The target is a C-type lectin domain-containing protein from Ostreidae, possibly one domain of a longer chain.

Target sequence: MVCRSLLLALIYVFTLNSCKGAGCHHGWVAYTDKCYMFSHMAEPWPTASSYCHSYHGKLAEPITPGEQSFLASHASSQKHLYWIGISDVIVENQWIYSSTQHSLVVSNWRHGQPDGHSGENCVLMDGHSQGQWRDTHCHVSERFVCEISLEESSFASPIAIIG

Starting binder, a minibinder of 81 residues: MEPKIYEKESKDGNLYVLGRYKNYIFSYEIKKEGDGYKVKALILDKRMNLLKEFSFSSSKSKEEIFKEVTKEIMKFIDSLQ

Computed backbone of the complex, before any changes:
């Protein structure tokens, strides 16, 4: 990501500042238009969700096959279990993205999952099983993945910063 | 309206609760602390935004604490209307 400044645009200085969304926070991993944090701490699902919110993000919600494959591959390389932002807490057996309450558009369930057991309302990405998903009890403490969208930052902006 | 309890799980003397009341989700734990318990609770909207977080200690039984915390959570949620 590259910021540009143009001397000739000094009169325009107010509109440049334009590294917004140029990169991810330190320690976060970029993929396409999002940044992801694979936590080293473990928390229950609701607490993990709240933690991601404190970064103005959310638990990861894969909505494209590419995003799903990226998350699964990274979880697999780490060999850990990770909470993601999918649950059936609102209506049993209705798996939705938490932030939008929309039905899933991609999935990566482990064979035989979800198994429909009551009380297993939250979804883990299982890094020991190629990042495949399984449902489990939401109070179990596991690592988690936060996501935040990259803020749009125009590198084509004519704006210069007076340094 | 009554809250819906999704999880009420006992482990190692601790109690873990996940539930819903109206359009809000709540989660809390009642953990042993000395001769009593420490309670930590979260109240979230359906999009998982944190609305309230609180904690306190109590010498009451886990079942008494469960009833009281759930009632206080319902009171808070009702006040959001």
């Amino acid at each position: 990501m590259v910021c540009r400044s143009l001397l000739l645009a000094l009169i325009y200085v107010f509109t440049l500042n334009s590294c917004k969304g140029a990169g991810c926070h330190h320690g976060w991993v970029a993929y396409t238009d999002k940044c992801y944090m694979f936590s080293h701490m473990a928390e229950p699902w609701p607490t993990a969700s709240s933690y991601c919110h404190s970064y103005h993000g959310k638990l990861a919600e894969p909505i494209t096959p590419g995003e799903q494959s990226f998350l699964a591959s990274h979880a697999s390389s780490q060999k850990h279990l990770y909470w993601i932002g999918i649950s059936d807490v609102i209506v049993e057996n209705q798996w939705i993205y938490s932030s939008t309450q929309h039905s899933l558009v991609v999935s990566n369930w482990r064979h035989g999952q979800p198994d429909g057991h009551s009380g297993e309302n939250c979804v883990l990405m299982d890094g020991h099983s190629q990042g495949q998903w399984r449902d489990t009890h939401c109070h179990v403490s596991e690592r988690f993945v936060c996501e935040i969208s990259l803020e749009e930052s125009s590198f084509a902006s004519p704006i210069a910063i007076i340094g | 309206m009554e809250p819906k309890i999704y999880e009420k799980e006992s482990k190692d003397g601790n109690l873990y609760v996940l539930g819903r009341y109206k359009n809000y989700i709540f989660s809390y734990e009642i953990k042993k602390e000395g001769d009593g318990y420490k309670v930590k609770a979260l109240i979230l909207d359906k999009r998982m935004n944190l609305l309230k977080e609180f904690s306190f200690s109590s010498s009451k039984s886990k079942e008494e604490i469960f009833k009281e915390v759930t009632k206080e959570i319902m009171k808070f949620i009702d006040s959001l209307q």

Every structure and every binding effect described here is the output of computation; nothing has been measured in a laboratory.

## Mutant 1: E7Q

In terms of binding the target, E7Q presumably makes the binder inferior to the incumbent, here the starting design. Glu7 lies on the binder's first strand, where its side chain hydrogen-bonds to target His139 and to the backbone of target Cys138 and His139. Gln7 keeps a hydrogen bond to His139 but exchanges the backbone bonds for one to target Gly119, and loses its packing against Cys138. A likely reason is the lost negative charge, which may suit this histidine-rich edge better than a neutral amide does. Glu7 stays.

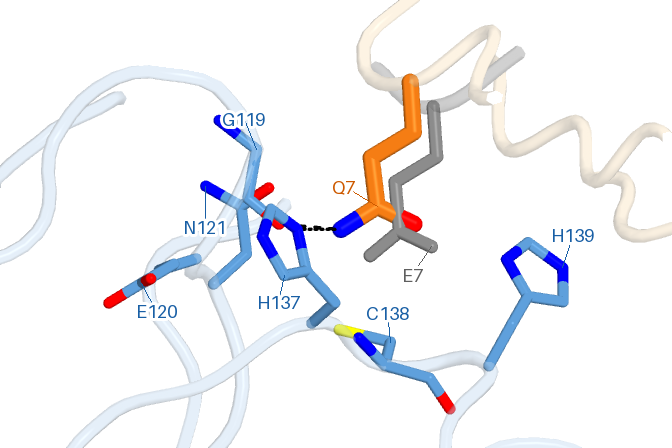
Close-up of E7Q, with the old side chain in gray, the new one in orange and target residues Gly119, Glu120, Asn121, His137, Cys138 and His139 in blue. These views use one predicted model apiece and draw its polar contacts as dashes; the text counts only contacts that most of the models share.

## Mutant 2: R20V

Quick pass on R20V: the replacement seems to help binding, and it is carried forward. Arg20, on the second strand, offers the target a single side-chain hydrogen bond, to the backbone of Ile90. Val20 gives that up and packs against target Val89 and Ile90 instead. Nearby, binder Lys4 now hydrogen-bonds to the backbone of Ile90, and binder Tyr6 leaves Val89 for a hydrogen bond to target Glu92. The gain probably reflects a small greasy side chain meeting two greasy target residues, where a long charged one fits less naturally.

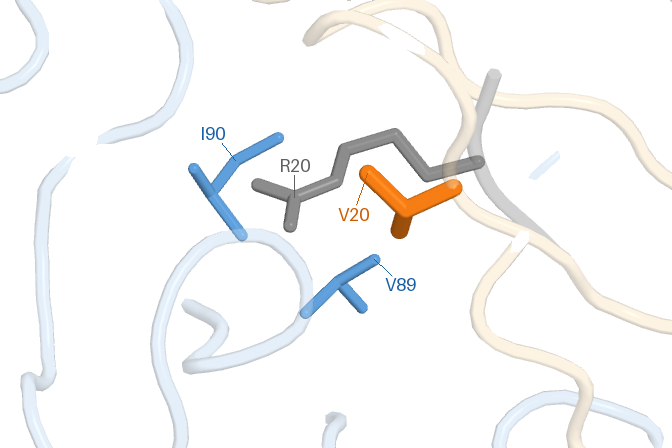
Close-up of R20V beside target residues Val89 and Ile90.

## Mutant 3: Y16F + L42V

Here's the takeaway for Y16F + L42V: binding is predicted to deteriorate badly, and the incumbent stands. On strand 2, Phe16 keeps Tyr16's packing on target Cys138 and His139 and adds target Pro44 and Pro46. On strand 4, Leu42 packs on target Pro46 and Thr47, whereas Val42 only grazes Pro46 and Ser50. The hydrogen bonds from binder Lys4 to Ile90 and from binder Tyr6 to Glu92 also vanish. The shorter Val42 may reach too little of the target, but the two replacements are not separated, so neither can be blamed alone.

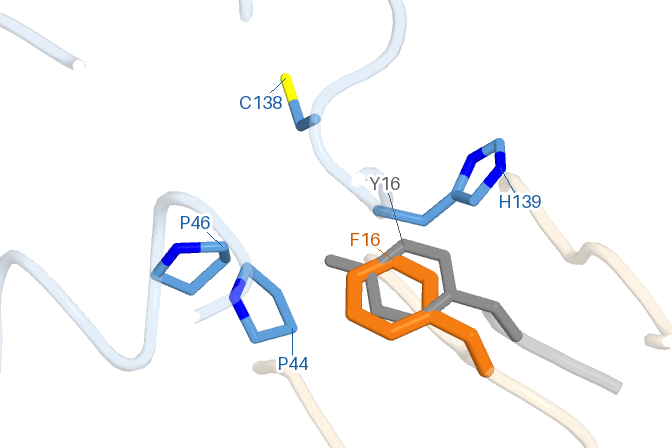
Close-up of Y16F beside target residues Pro44, Pro46, Cys138 and His139.

## Mutant 4: V20R + I25L

When V20R + I25L is applied, contact with the target should weaken severely, and the incumbent is kept. Arg20 makes only marginal contact with target Ile90, where Val20 packs on both Val89 and Ile90. On strand 3, Leu25 holds on to Val89 but lets go of Ile90. Binder Glu7 and Glu9 gain packing on the target's histidines, which evidently does not compensate in the prediction. Putting a charge back against this greasy patch is a plausible part of the cost, though Leu25 may share it.

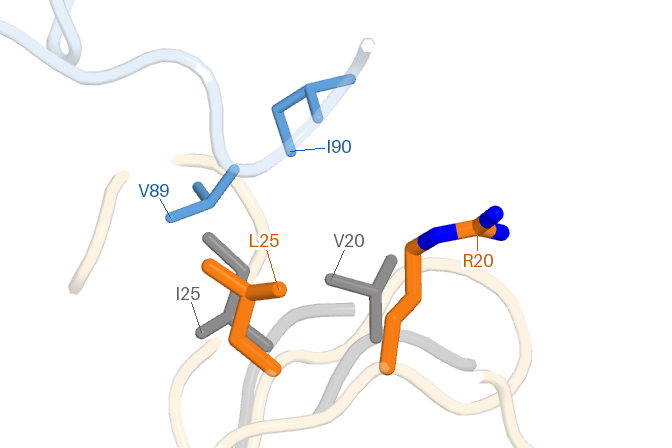
Close-up of V20R and I25L beside target residues Val89 and Ile90.

## Mutant 5: N23D + R47N

N23D + R47N seems to diminish affinity, so neither replacement is adopted. Both positions are in loops. Asp23 brushes target Ile90 just as Asn23 does. Asn47 keeps the side-chain hydrogen bond that Arg47 makes to the backbone of target Ser99, and even packs on that serine. The contacts therefore do not explain the loss. Both replacements make the binder more negative, which may matter, but nothing here tests that.

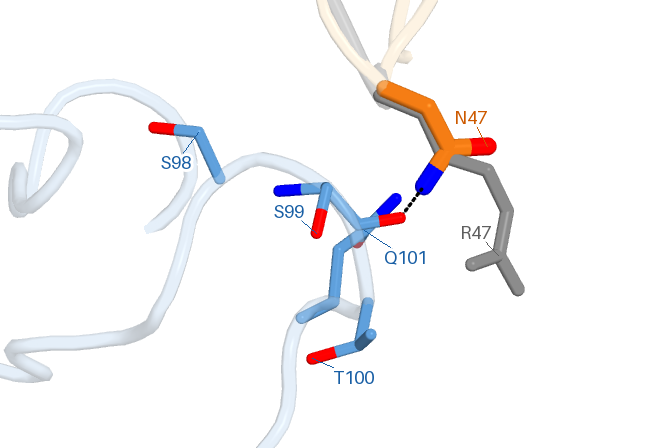
Close-up of R47N beside target residues Ser98, Ser99, Thr100 and Gln101.

## Mutant 6: I25L

In the I25L variant, the binder's hold on the target is predicted to be weaker, and Ile25 remains. This is the strand 3 replacement from mutant 4, now alone. Ile25 packs on target Val89 and Ile90; Leu25 keeps only Val89. The two side chains are equally greasy and equal in size, so the difference presumably lies in shape, with the leucine filling this spot less well in the present surroundings.

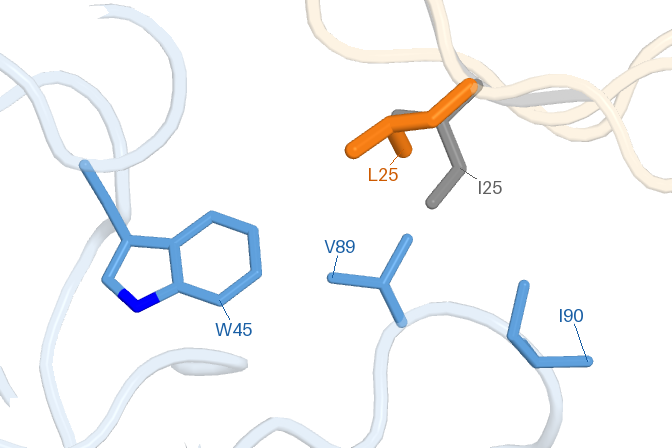
Close-up of I25L beside target residues Trp45, Val89 and Ile90.

## Mutant 7: V20W + L42F

In terms of binding the target, V20W + L42F presumably makes the binder far inferior to the incumbent, which is retained. Trp20 hydrogen-bonds to the backbone of target Val89 but loses the packing that Val20 has on Val89 and Ile90. Phe42 packs on target Pro44, Pro46 and His139, giving up Thr47. The whole binder also shifts on the target, and the hydrogen bonds of Lys4 and Tyr6 are lost. Two much larger side chains probably cannot be absorbed without that movement, though which one drives it is unclear.

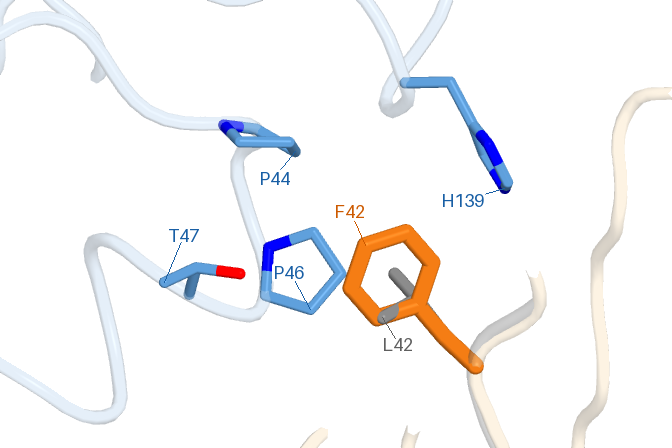
Close-up of L42F, with the old binder laid onto the new pose, beside target residues Pro44, Pro46, Thr47 and His139.

## Mutant 8: K8Y

Quick pass on K8Y: it seems binding-neutral, and the incumbent is left as it is. Lys8, on strand 1, packs against target His139, and Tyr8 does the same. The tyrosine could in principle stack its ring on the histidine, but the prediction shows no net benefit from exchanging a flexible charged chain for an aromatic one here.

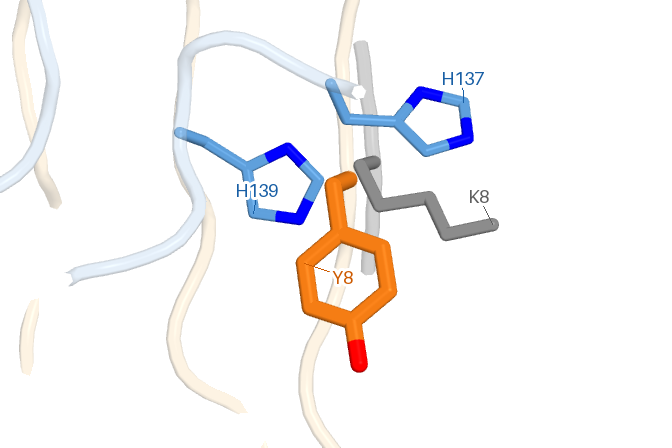
Close-up of K8Y beside target residues His137 and His139.

## Mutant 9: L42V + R47T + M48Y + L50Y

Here's the takeaway for L42V + R47T + M48Y + L50Y: binding is predicted to deteriorate sharply, and none of the four is kept. Val42 again merely grazes target Pro46 and Ser50. Thr47 packs on target Ser99 but lacks Arg47's hydrogen bond to its backbone. Tyr48 stays on target Trp45 while leaving Pro46 and Ser49, and Tyr50 gains packing on target Ser50 and His53. Elsewhere, binder Asn49 loses its hydrogen bond to His53. Such bulky tyrosines may crowd the loop, but four simultaneous replacements allow no finer verdict.

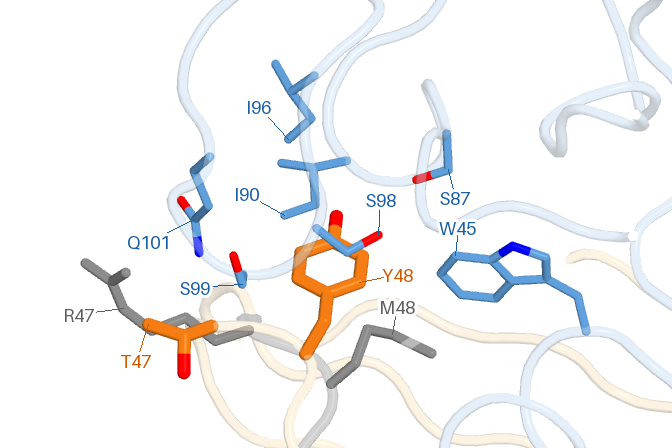
Close-up of R47T and M48Y beside target residues Trp45, Ser87, Ile90, Ile96, Ser98, Ser99 and Gln101.

## Mutant 10: K4R

When K4R is applied, contact with the target should persist essentially unchanged, and Lys4 stays in the incumbent. The lysine, on strand 1, hydrogen-bonds through its side chain to the backbone of target Ile90. Arg4 reaches the backbone of both Val89 and Ile90. Both side chains are long and positively charged, which probably explains why they are interchangeable here; the additional bond brings no predicted advantage.

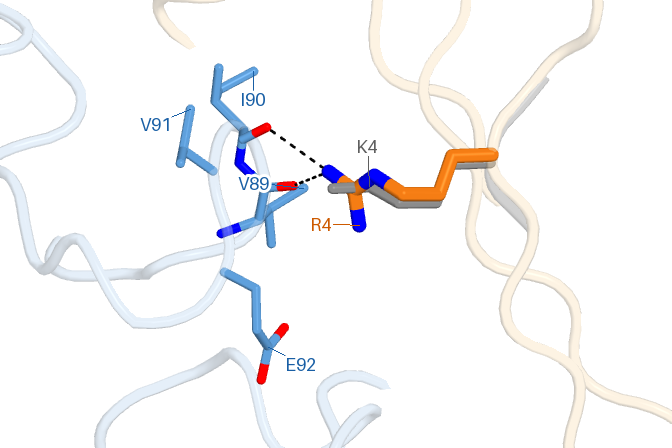
Close-up of K4R beside target residues Val89, Ile90, Val91 and Glu92.

## Mutant 11: I25L + L44F

I25L + L44F seems to enhance affinity, and the pair becomes part of the incumbent. On strand 4, Leu44 hardly meets target Pro46, whereas Phe44 packs on Pro46 and Ser50. Leu25 now packs on target Trp45 as well as Val89. The price is Lys4's hydrogen bond to Ile90 and some packing by binder Leu42 and Lys46. Because I25L alone is predicted to hurt, the benefit depends on Phe44 being present, probably through its larger greasy surface. Whether L44F would do as well by itself is untested.

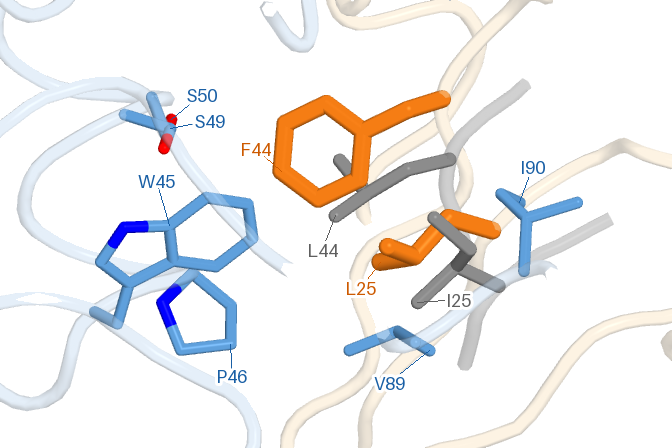
Close-up of I25L and L44F beside target residues Trp45, Pro46, Ser49, Ser50, Val89 and Ile90.

## Mutant 12: Y6H + K8Y + N23G + L51R

In the Y6H + K8Y + N23G + L51R variant, the binder's hold on the target is predicted to be stronger, and all four replacements are carried forward. The contacts do not readily show why. His6 only skims target residues that Tyr6 packs on, and drops the hydrogen bond to Glu92. Tyr8 packs on target His139 as Lys8 does. Gly23 loses a backbone hydrogen bond to target Gln101, and residue 51 has no steady target contact either way. In return, binder Lys4 bonds to the backbone of Val89 and Leu50 packs on Ser50. K8Y alone is neutral in the earlier background, so the gain may come from the other three or from the combination.

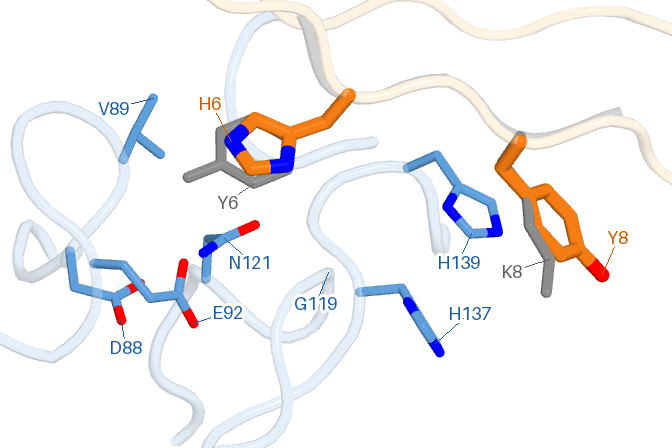
Close-up of Y6H and K8Y beside target residues Asp88, Val89, Glu92, Gly119, Asn121, His137 and His139.

## Mutant 13: H6Y + V20R + G23D + R47N

In terms of binding the target, H6Y + V20R + G23D + R47N presumably makes the binder far inferior to the incumbent, which therefore stands. Tyr6 recovers its hydrogen bond to target Glu92 and its packing on Gly119 and Asn121. Arg20 hydrogen-bonds to the backbone of target Ile90 but no longer packs on Val89. Asp23 loses touch with the target, and Asn47 grazes Ser98 and Ser99 just as Arg47 does. The charged Arg20 against greasy neighbors is a likely contributor, in keeping with mutant 2, but the four effects cannot be separated.

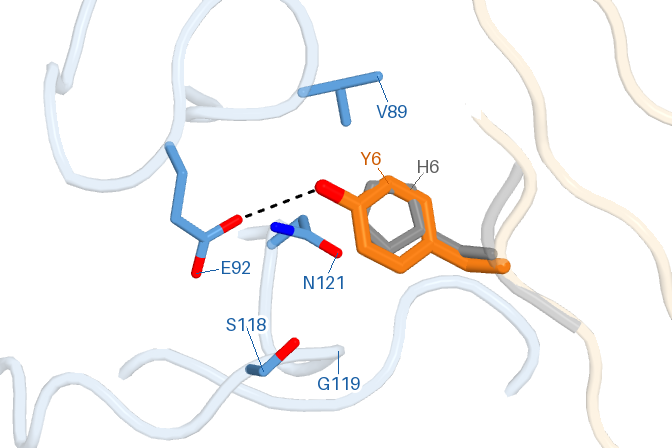
Close-up of H6Y beside target residues Val89, Glu92, Ser118, Gly119 and Asn121.

## Mutant 14: Y8T + V20Y + S27I + R47S

Quick pass on Y8T + V20Y + S27I + R47S: the set seems to hurt binding badly and is set aside. Thr8 still packs on target His139 and adds a hydrogen bond to His137. Tyr20 keeps target Ile90 but loses Val89. Ile27, on strand 3, packs on target Pro46 as Ser27 does, and Ser47 gains a backbone hydrogen bond to His53. Meanwhile binder Leu42 comes away from Pro46 and Phe44 from Ser49. Tyr20 may be too large for Val20's place, though the other replacements could equally be at fault.

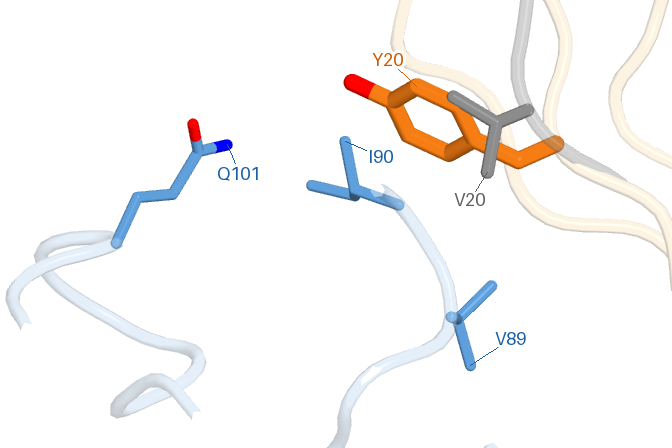
Close-up of V20Y beside target residues Val89, Ile90 and Gln101.

## Mutant 15: L50Y

Here's the takeaway for L50Y: binding is predicted to deteriorate greatly, and Leu50 is retained. This loop leucine packs on target Ser50 and His53, while Tyr50 scarcely meets either. Contacts farther away suffer too: Lys4 loses its hydrogen bond to Val89, and Val20 its packing on the same residue. With only one replacement made, the loss belongs to it; the bulkier, more polar tyrosine probably does not fit the leucine's place.

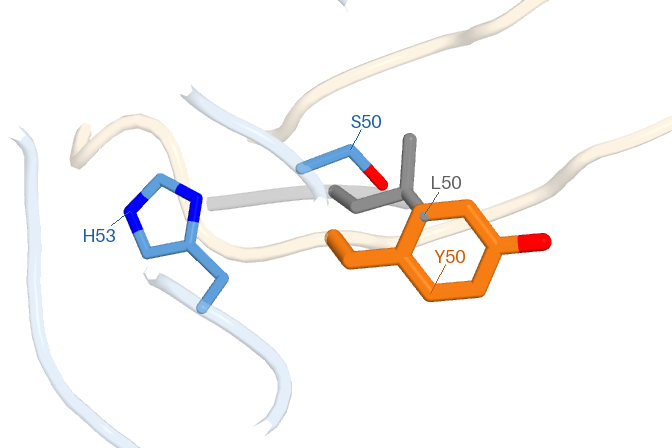
Close-up of L50Y beside target residues Ser50 and His53.

## Mutant 16: Y16R + G23P + S27G + M48E

When Y16R + G23P + S27G + M48E is applied, contact with the target should weaken drastically, and the incumbent is unchanged. The prediction no longer settles on a reliable placement of the binder, so no new contacts can be described. What is given up is clear: Tyr16 on target His139, Ser27 on Pro46, and Met48 on Trp45 and Ser98. A negative charge in place of greasy Met48 is one plausible problem among several, and the set does not reveal which matters most.

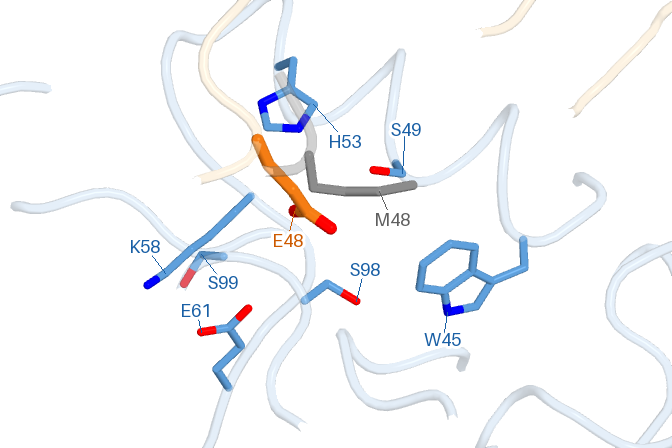
Close-up of M48E beside target residues Trp45, Ser49, His53, Lys58, Glu61, Ser98 and Ser99.

## Mutant 17: K46H + M48N

K46H + M48N seems to diminish affinity strongly, and neither replacement is taken up. His46 keeps the backbone hydrogen bond to target Gln101 that Lys46 makes. Asn48 still packs on target Ser98 but loses Trp45, and neighboring Leu50 loses Ser50. The small polar asparagine is probably a poor partner for the tryptophan, although K46H may contribute.

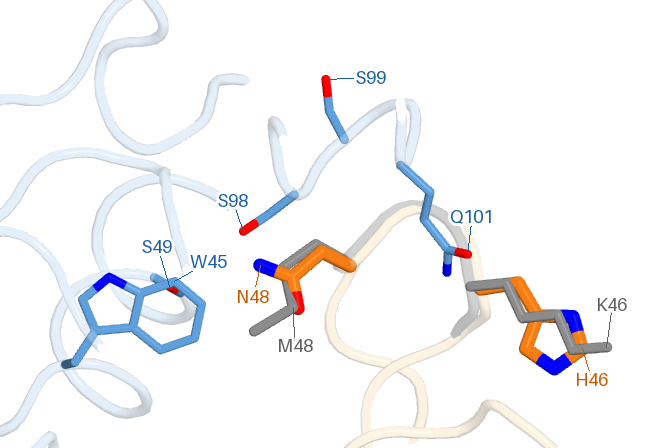
Close-up of K46H and M48N beside target residues Trp45, Ser49, Ser98, Ser99 and Gln101.

## The best design and what the target wants

The best design is the incumbent after mutant 12. It carries Y6H, K8Y, R20V, N23G, I25L, L44F and L51R relative to the start, and is predicted to bind far better.

Final sequence: MEPKIHEYESKDGNLYVLGVYKGYLFSYEIKKEGDGYKVKALIFDKRMNLRKEFSFSSSKSKEEIFKEVTKEIMKFIDSLQ

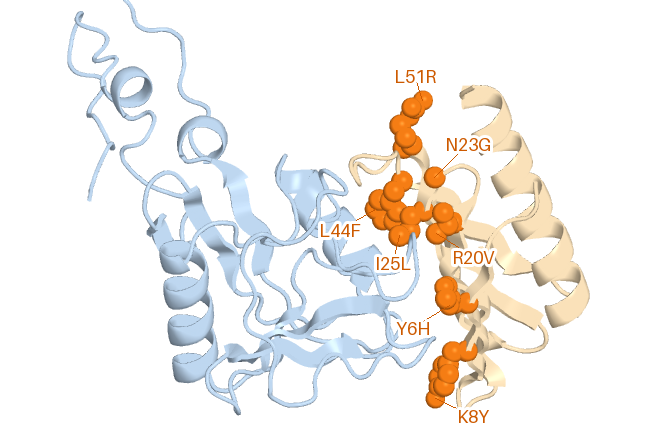
The whole final complex, with the target in pale blue, the binder in pale orange and the side chains that differ from the start as orange spheres.

The predictions favor a greasy binder face against target Val89 and Ile90. Position 20 wants a compact aliphatic side chain: valine beats arginine when tested alone, and arginine, tryptophan and tyrosine all appear in sets that lose heavily. Position 25 depends on its surroundings, since leucine hurts alone but succeeds alongside Phe44. Lys4 supports this region with hydrogen bonds to the target's backbone, and arginine serves equally well there.

Around target Trp45, Pro46, Ser49, Ser50 and His53, the predictions favor Leu42, Phe44, Met48 and Leu50. The case is firmest for Leu50, because tyrosine fails there as a lone replacement. Valine or phenylalanine at 42, and tyrosine, glutamate or asparagine at 48, occur only in losing combinations, so the advice to keep Leu42 and Met48 is sound but less certain.

Near target His137 to His139, Glu7 is favored over glutamine. Tyr16 is best kept, though its replacements were never tested alone. Position 8 tolerates lysine or tyrosine. Arg47 is likewise worth leaving, since asparagine, threonine and serine all come in sets that lose, for reasons the contacts leave open.

The main things to avoid are charge or excess bulk at position 20, tyrosine at position 50, and the assumption that an added hydrogen bond must help: several mutants gain one and are still predicted to bind no better, or worse.